# Nanobody design review: serine acetyltransferase

The target was serine acetyltransferase from Lactobacillales, an enzyme of cysteine biosynthesis. Its site consisted mostly of loops, with a helical patch at one edge.

Target sequence: MKYVKEVLNNPGLLPKIVVLIYRCGYLIYFKLKIPVIRQLCYIIYRLIDFVIVRLLLNCDLPAATPIGLGLTIYHPYGIIINSSAKIGTGLTIRAQSLIGNKGPAGSPCPVIGDNVDFGIGAKVIGDVRIGDKTKIGVNAVVTKSAPNDSILVGIPAHNIATK

Starting nanobody, 115 residues: QVQLQESGGGLVQAGGSLRLSCAASGSIADFIIVTWYRQAPGKQREWVATMFSSGSTRYASSVEGRFTLSRDNAKNTVYLQMNSLKPEDTAVYYCNLFKDDKDYWGQGTQVTVSS

All structures and outcomes here are computed predictions, and none was measured. Numbering runs sequentially along each chain, without an antibody scheme.

In the starting model, binder Phe52 lay against target Ile87, Gly88, Val111 and Gly113, while binder Ser53 and Ser54 hydrogen-bonded to target Asp132 and Asp114, respectively. Binder Ile33, Phe98 and Asp103 gathered around target Arg129, and the framework reached the helical patch.

## Asparagine 96 to glutamate

Computed against the starting sequence, asparagine 96 to glutamate was positive for binding. This CDR3 residue had only grazed target Arg129, but the longer, negatively charged glutamate formed a salt bridge with it. That probably outweighed the loss of binder Asp103's bridge to the same arginine. The mutant became the parent sequence.

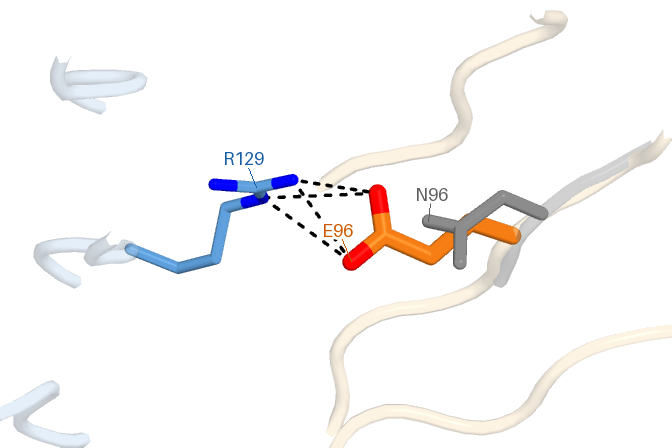
Asparagine 96 to glutamate, with the old side chain gray, the new one orange and target Arg129 blue. Dashes in these pictures mark polar contacts in a single prediction; some don't hold up in repeat predictions, and the text doesn't count them.

## Phenylalanine 52 to arginine

When phenylalanine 52 to arginine was modeled, the complex was greatly destabilized and the binder could not be reliably placed. The CDR2 ring had covered target Ile87, Gly88, Val111 and Gly113, an uncharged patch that probably offered little compensation for burying a charge.

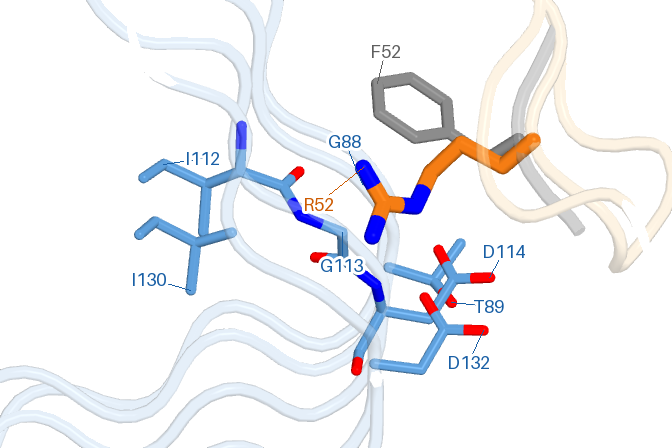
Phenylalanine 52 to arginine, laid onto the parent pose near target Gly88, Gly113 and Asp114.

## Serine 56 to threonine, phenylalanine 98 to tryptophan

Serine 56 to threonine with phenylalanine 98 to tryptophan sent predicted binding sharply downward. Binder Ser56 had brushed target Thr89 and Asp114, while Phe98 had rested against target Arg129 and Ser145. Either larger side chain might have crowded the interface, but no dependable structure emerged to show which.

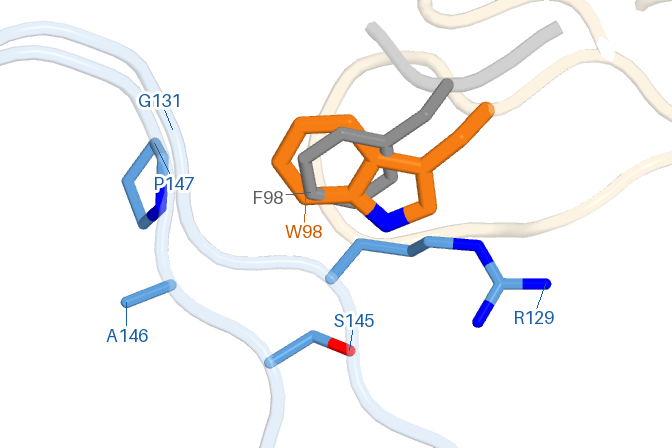
Phenylalanine 98 to tryptophan beside target Arg129, Ser145 and Pro147.

## Glutamate 96 to aspartate, phenylalanine 98 to glutamate

Relative to the parent sequence, glutamate 96 to aspartate with phenylalanine 98 to glutamate was computed as negative for binding. Both new acids formed salt bridges with target Arg129, and Glu98 hydrogen-bonded to target Ser145. However, the binder shifted, losing packing against target Gly131, Val111 and Pro66. The added polar contacts apparently did not repay that loss.

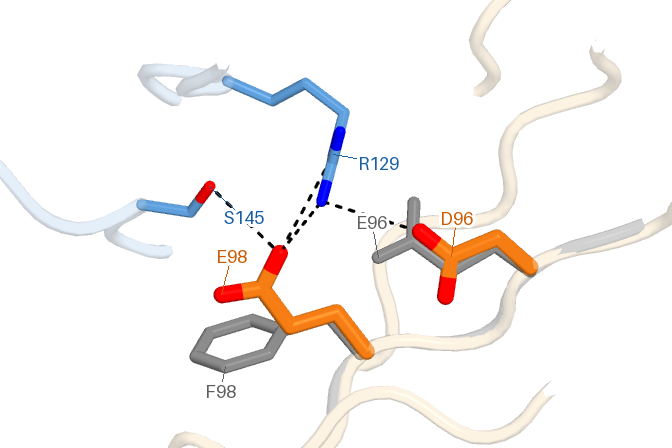
Glutamate 96 to aspartate and phenylalanine 98 to glutamate near target Arg129 and Ser145, with the old binder laid onto the new pose.

## Aspartate 101 to glutamate

Modeling aspartate 101 to glutamate left the complex essentially unaffected. Either acid lay against target Pro147, suggesting that the extra methylene added little. The parent sequence was retained.

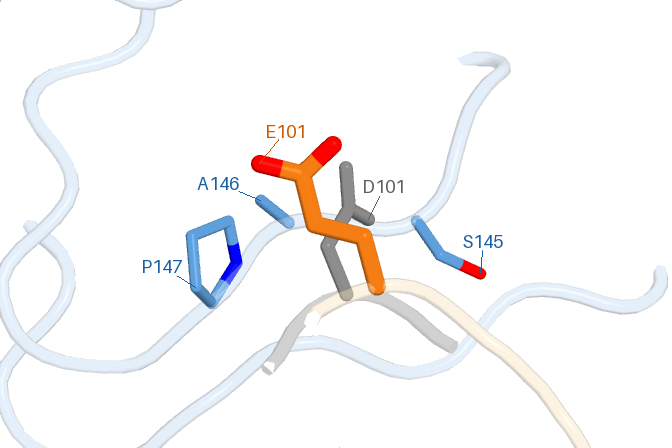
Aspartate 101 to glutamate beside target Ser145, Ala146 and Pro147.

## Isoleucine 33 to aspartate, arginine 58 to valine

With isoleucine 33 to aspartate and arginine 58 to valine, predicted binding moved upward. In CDR1, Asp33 kept the contact with target Val111 and replaced simple packing against target Arg129 with a salt bridge. In CDR2, Val58 stayed against target Pro66 and exchanged target Gly68 for Lys86. Both edits plausibly suited these basic neighbors, one adding negative charge and the other removing positive charge. Both entered the parent sequence.

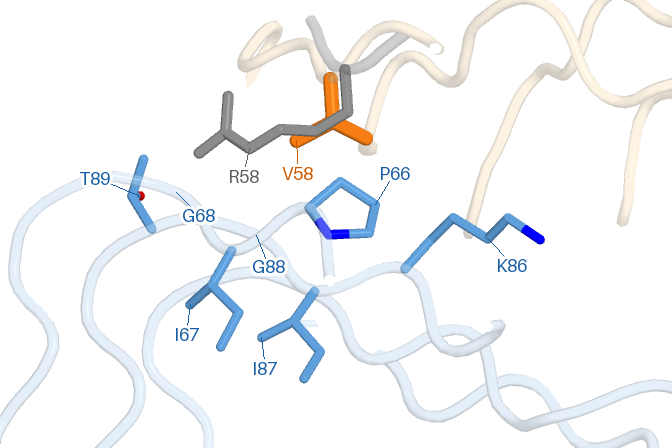
Arginine 58 to valine near target Pro66, Gly68 and Lys86.

## Lysine 99 to leucine

Lysine 99 to leucine was computed as strongly negative for binding. Neither side chain made a persistent contact with the target, so the contacts did not explain this result.

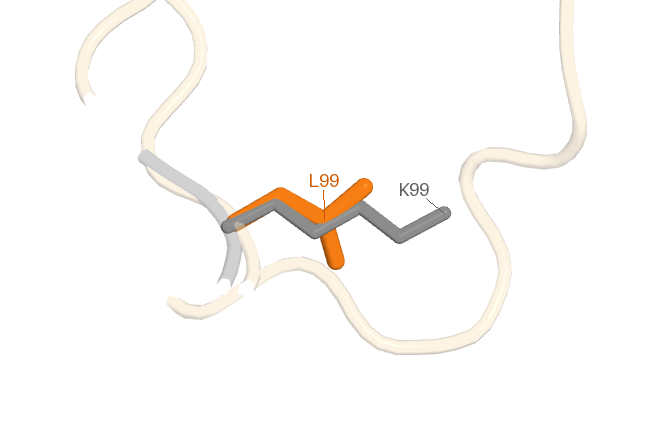
Lysine 99 to leucine, with no target residue close enough to draw.

## Serine 56 to leucine

When serine 56 to leucine was modeled, the complex was severely destabilized, with no trustworthy arrangement. In the current parent sequence, Ser56 hydrogen-bonded to target Asp114. Leucine removed the hydroxyl and probably put too much nonpolar bulk beside that acid.

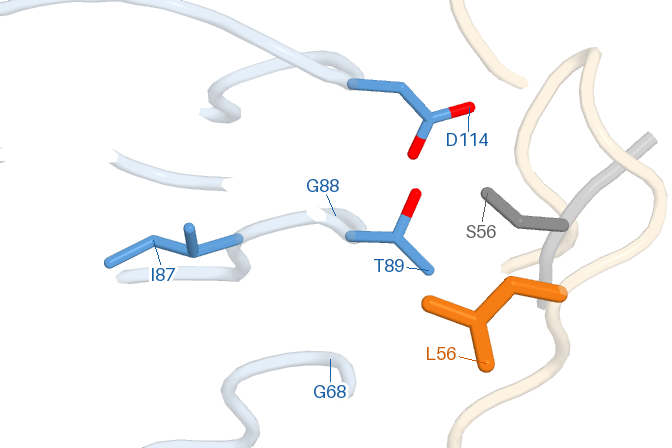
Serine 56 to leucine near target Gly88, Thr89 and Asp114.

## Serine 53 to asparagine, serine 56 to glycine

Serine 53 to asparagine with serine 56 to glycine sent predicted binding sharply upward. The serines had hydrogen-bonded to target Asp132 and Asp114, respectively, and their replacements held the same partners through backbone hydrogen bonds. Binder Ser54 switched a hydrogen bond from target Asp114 to Asp132, and binder Phe31 gained a backbone bond to target Asn148. Glycine's small size and flexibility may have let CDR2 settle closer, although neither edit was tested alone. Both joined the parent sequence.

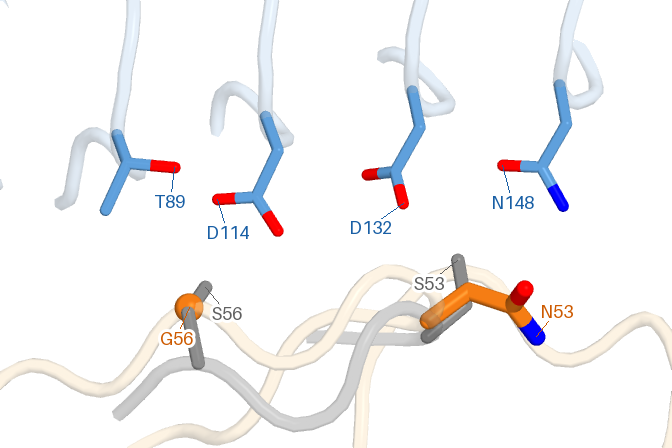
Serine 53 to asparagine and serine 56 to glycine with target Thr89, Asp114, Asp132 and Asn148.

## Phenylalanine 31 to leucine

Computed against the new parent sequence, phenylalanine 31 to leucine was strongly negative for binding, and the binder's placement became uncertain. Leucine could in principle have kept Phe31's backbone hydrogen bond to target Asn148, so that contact did not explain the loss. The ring may have supported the shape of CDR1.

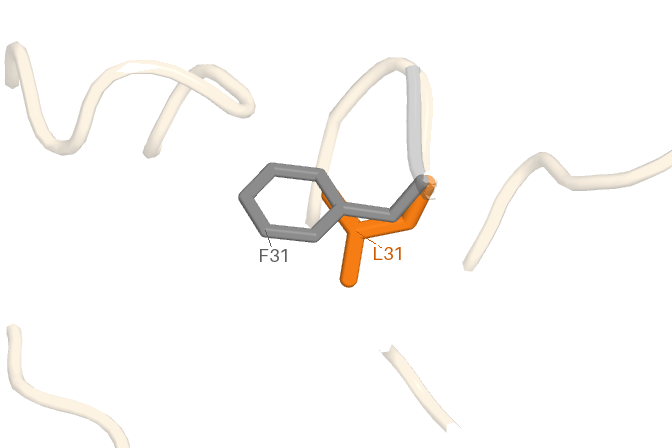
Phenylalanine 31 to leucine, with no target residue near enough to show.

## Aspartate 33 to isoleucine, glycine 56 to serine

Reverting aspartate 33 to isoleucine and glycine 56 to serine greatly destabilized the modeled complex. Ile33 still touched target Val111 and Arg129 but could not form the salt bridge. Ser56 lost glycine's backbone bond to target Asp114 and only skimmed target Gly68 and Thr89. Either loss could have contributed.

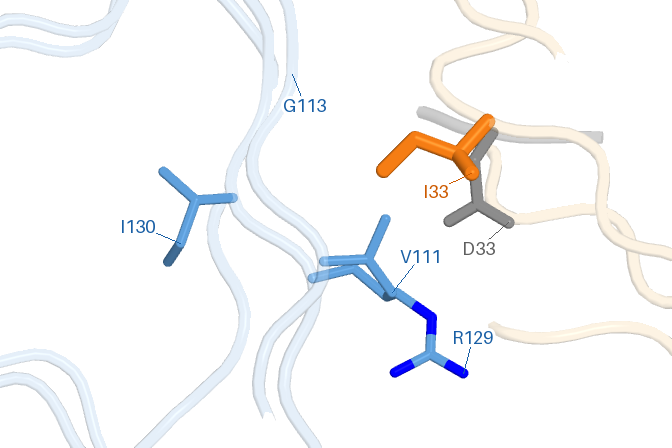
Aspartate 33 to isoleucine beside target Val111 and Arg129.

## Phenylalanine 52 to leucine, phenylalanine 98 to leucine

For phenylalanine 52 to leucine with phenylalanine 98 to leucine, predicted binding fell steeply, and no credible pose emerged. Phe52 had spread over target Ile87, Gly88 and Val111 through Asp114, while Phe98 had met target Arg129 and Ser145. Leucine kept the hydrophobicity, suggesting that at least one position needed a broad, flat ring.

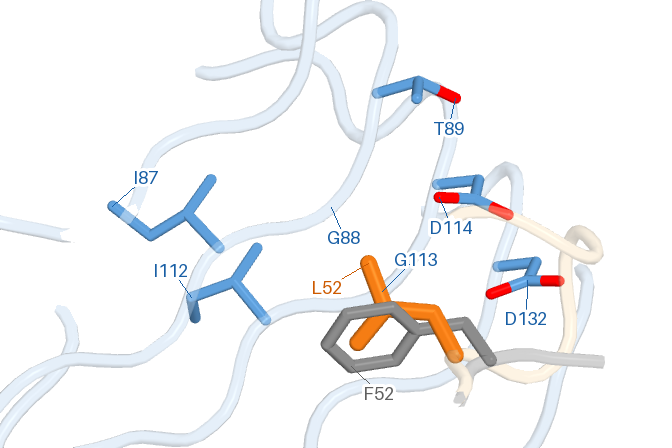
Phenylalanine 52 to leucine, laid onto the parent pose near target Ile87, Gly88 and Gly113.

## Phenylalanine 31 to leucine, isoleucine 32 to phenylalanine

Phenylalanine 31 to leucine with isoleucine 32 to phenylalanine was computed as strongly negative for binding, leaving the pose unresolved. Ile32 had fitted against target Arg129, Gly131 and Pro147, where a ring might have been too large. However, the position 31 edit was already damaging alone, so Phe32 could not be judged.

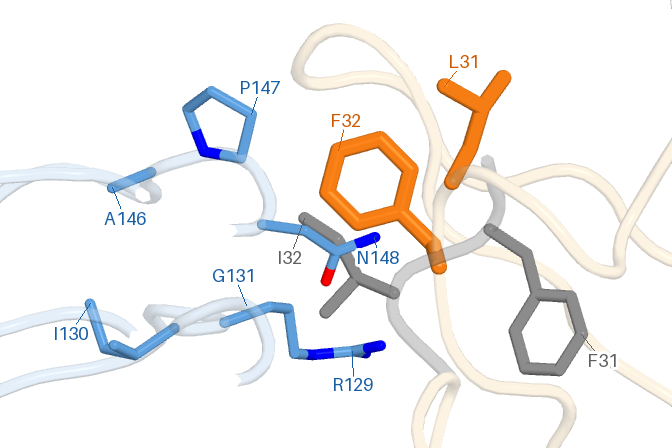
Phenylalanine 31 to leucine and isoleucine 32 to phenylalanine, laid onto the parent pose near target Arg129, Gly131 and Pro147.

## Asparagine 53 to histidine, phenylalanine 98 to leucine

When asparagine 53 to histidine and phenylalanine 98 to leucine were modeled, the complex was heavily destabilized and its geometry was unreliable. Histidine may have disturbed the backbone bond to target Asp132, or leucine may have covered target Arg129 and Ser145 less well.

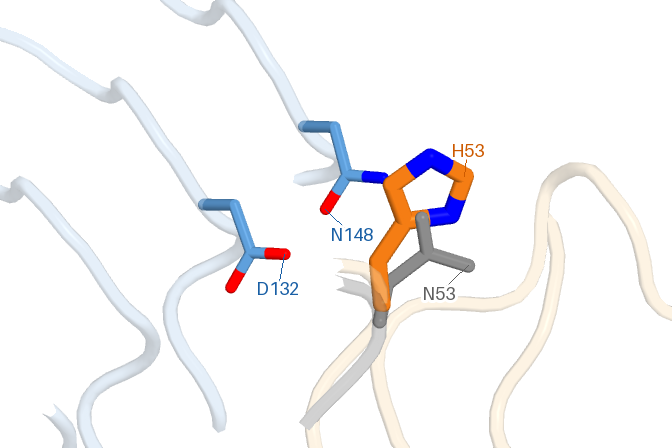
Asparagine 53 to histidine beside target Asp132 and Asn148.

## Valine 58 to arginine

Returning valine 58 to arginine drove predicted binding far downward. Arginine kept target Pro66 and reached target Ile67, Gly68 and Ile87, but left target Lys86. Binder Asp103's salt bridge to target Arg129, present again in the parent sequence, also disappeared. This reversal isolated valine's advantage, probably a compact, uncharged fit beside the lysine.

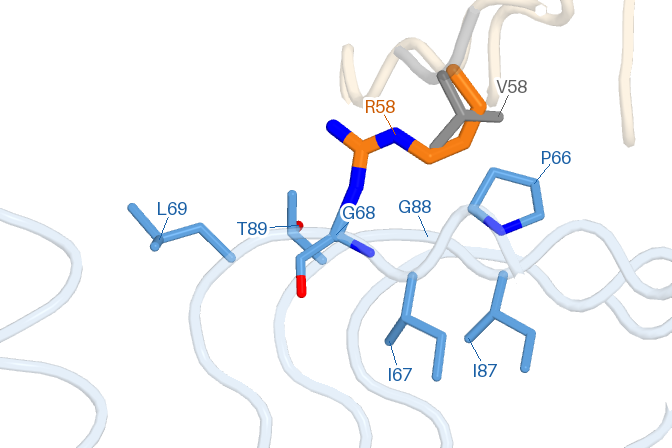
Valine 58 to arginine near target Pro66, Ile67, Gly68 and Ile87.

## Glycine 56 to tyrosine, aspartate 103 to tryptophan

Against the parent sequence, glycine 56 to tyrosine with aspartate 103 to tryptophan was strongly negative for computed binding. Tyr56 hydrogen-bonded to target Tyr26 and lay along target Ile67, Gly68, Gly88 and Thr89, but gave up the backbone bond to target Asp114. Trp103 touched target Arg129 without pairing its charge. The new aromatic contacts apparently could not replace those lost.

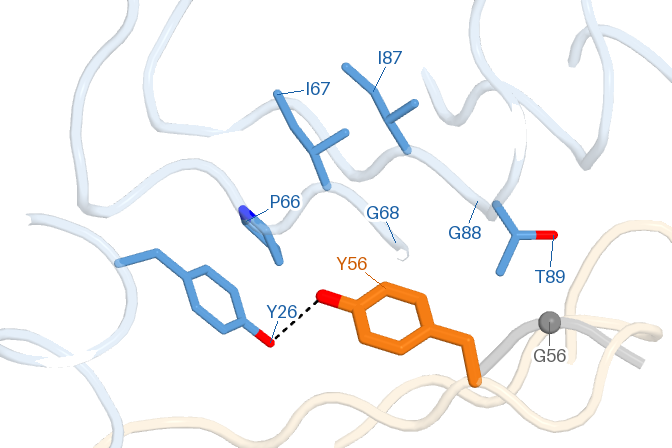
Glycine 56 to tyrosine near target Tyr26, Gly68 and Thr89.

## Threonine 50 to glutamine

Modeling threonine 50 to glutamine greatly destabilized the complex and gave no convincing placement. Thr50 had no lasting target contact, so the cause was unclear. The longer side chain may have disturbed neighboring binder residues.

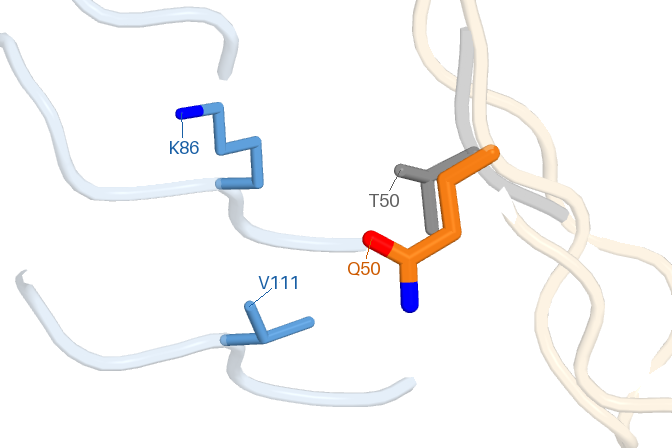
Threonine 50 to glutamine, laid onto the parent pose near target Lys86 and Val111.

## Valine 58 to isoleucine, phenylalanine 98 to leucine

With valine 58 to isoleucine and phenylalanine 98 to leucine, predicted binding dropped sharply. Ile58 kept target Lys86 but traded target Pro66 for Ile87, while Leu98 kept target Arg129 but lost target Ser145. Binder Ile32 and Asp33 also lost packing, suggesting that these conservative edits together loosened CDR1's fit.

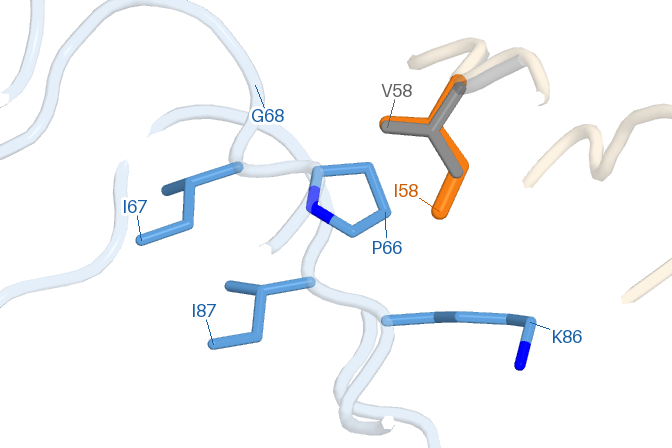
Valine 58 to isoleucine near target Pro66, Lys86 and Ile87.

## The final design and what the target wants

The best design combined isoleucine 33 to aspartate, serine 53 to asparagine, serine 56 to glycine, arginine 58 to valine and asparagine 96 to glutamate. Its predicted binding was far better than the starting nanobody's, and its interface was modeled with confidence.

Final sequence: QVQLQESGGGLVQAGGSLRLSCAASGSIADFIDVTWYRQAPGKQREWVATMFNSGGTVYASSVEGRFTLSRDNAKNTVYLQMNSLKPEDTAVYYCELFKDDKDYWGQGTQVTVSS

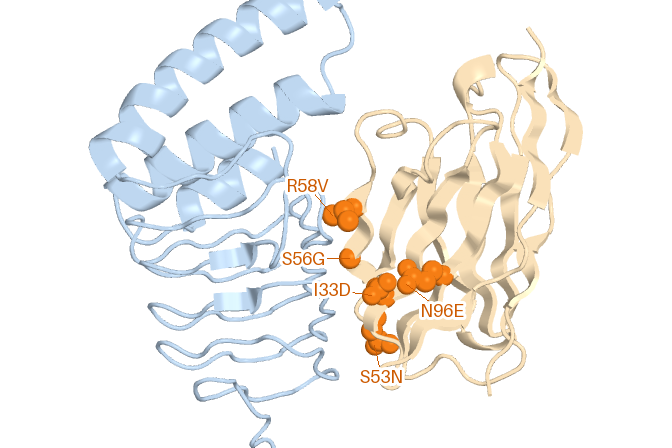
The final complex, with the target pale blue, the binder pale orange and the changed side chains as orange spheres.

The predictions favored surrounding target Arg129 with acids at binder positions 33, 96 and 103, alongside nonpolar packing from Ile32 and Phe98. Every mutant replacing Phe98 fared worse, including one that put another acid there, although each carried a second edit.

In CDR2, they favored an aromatic Phe52 over target Gly88 and Gly113, followed by Asn53, Ser54, Gly55 and Gly56, which engaged target Asp132 and Asp114 largely through backbone hydrogen bonds. Small, neutral Val58 suited target Pro66 and Lys86, which binder Trp47 also touched. Framework Ser61 and Glu64 met the target's helical patch, but no framework position was varied.

The predictions argued against arginine at binder positions 52 and 58 and against bulk at 56. They also favored keeping binder Phe31, Thr50 and Lys99, where single edits were very costly despite little or no side-chain contact with the target.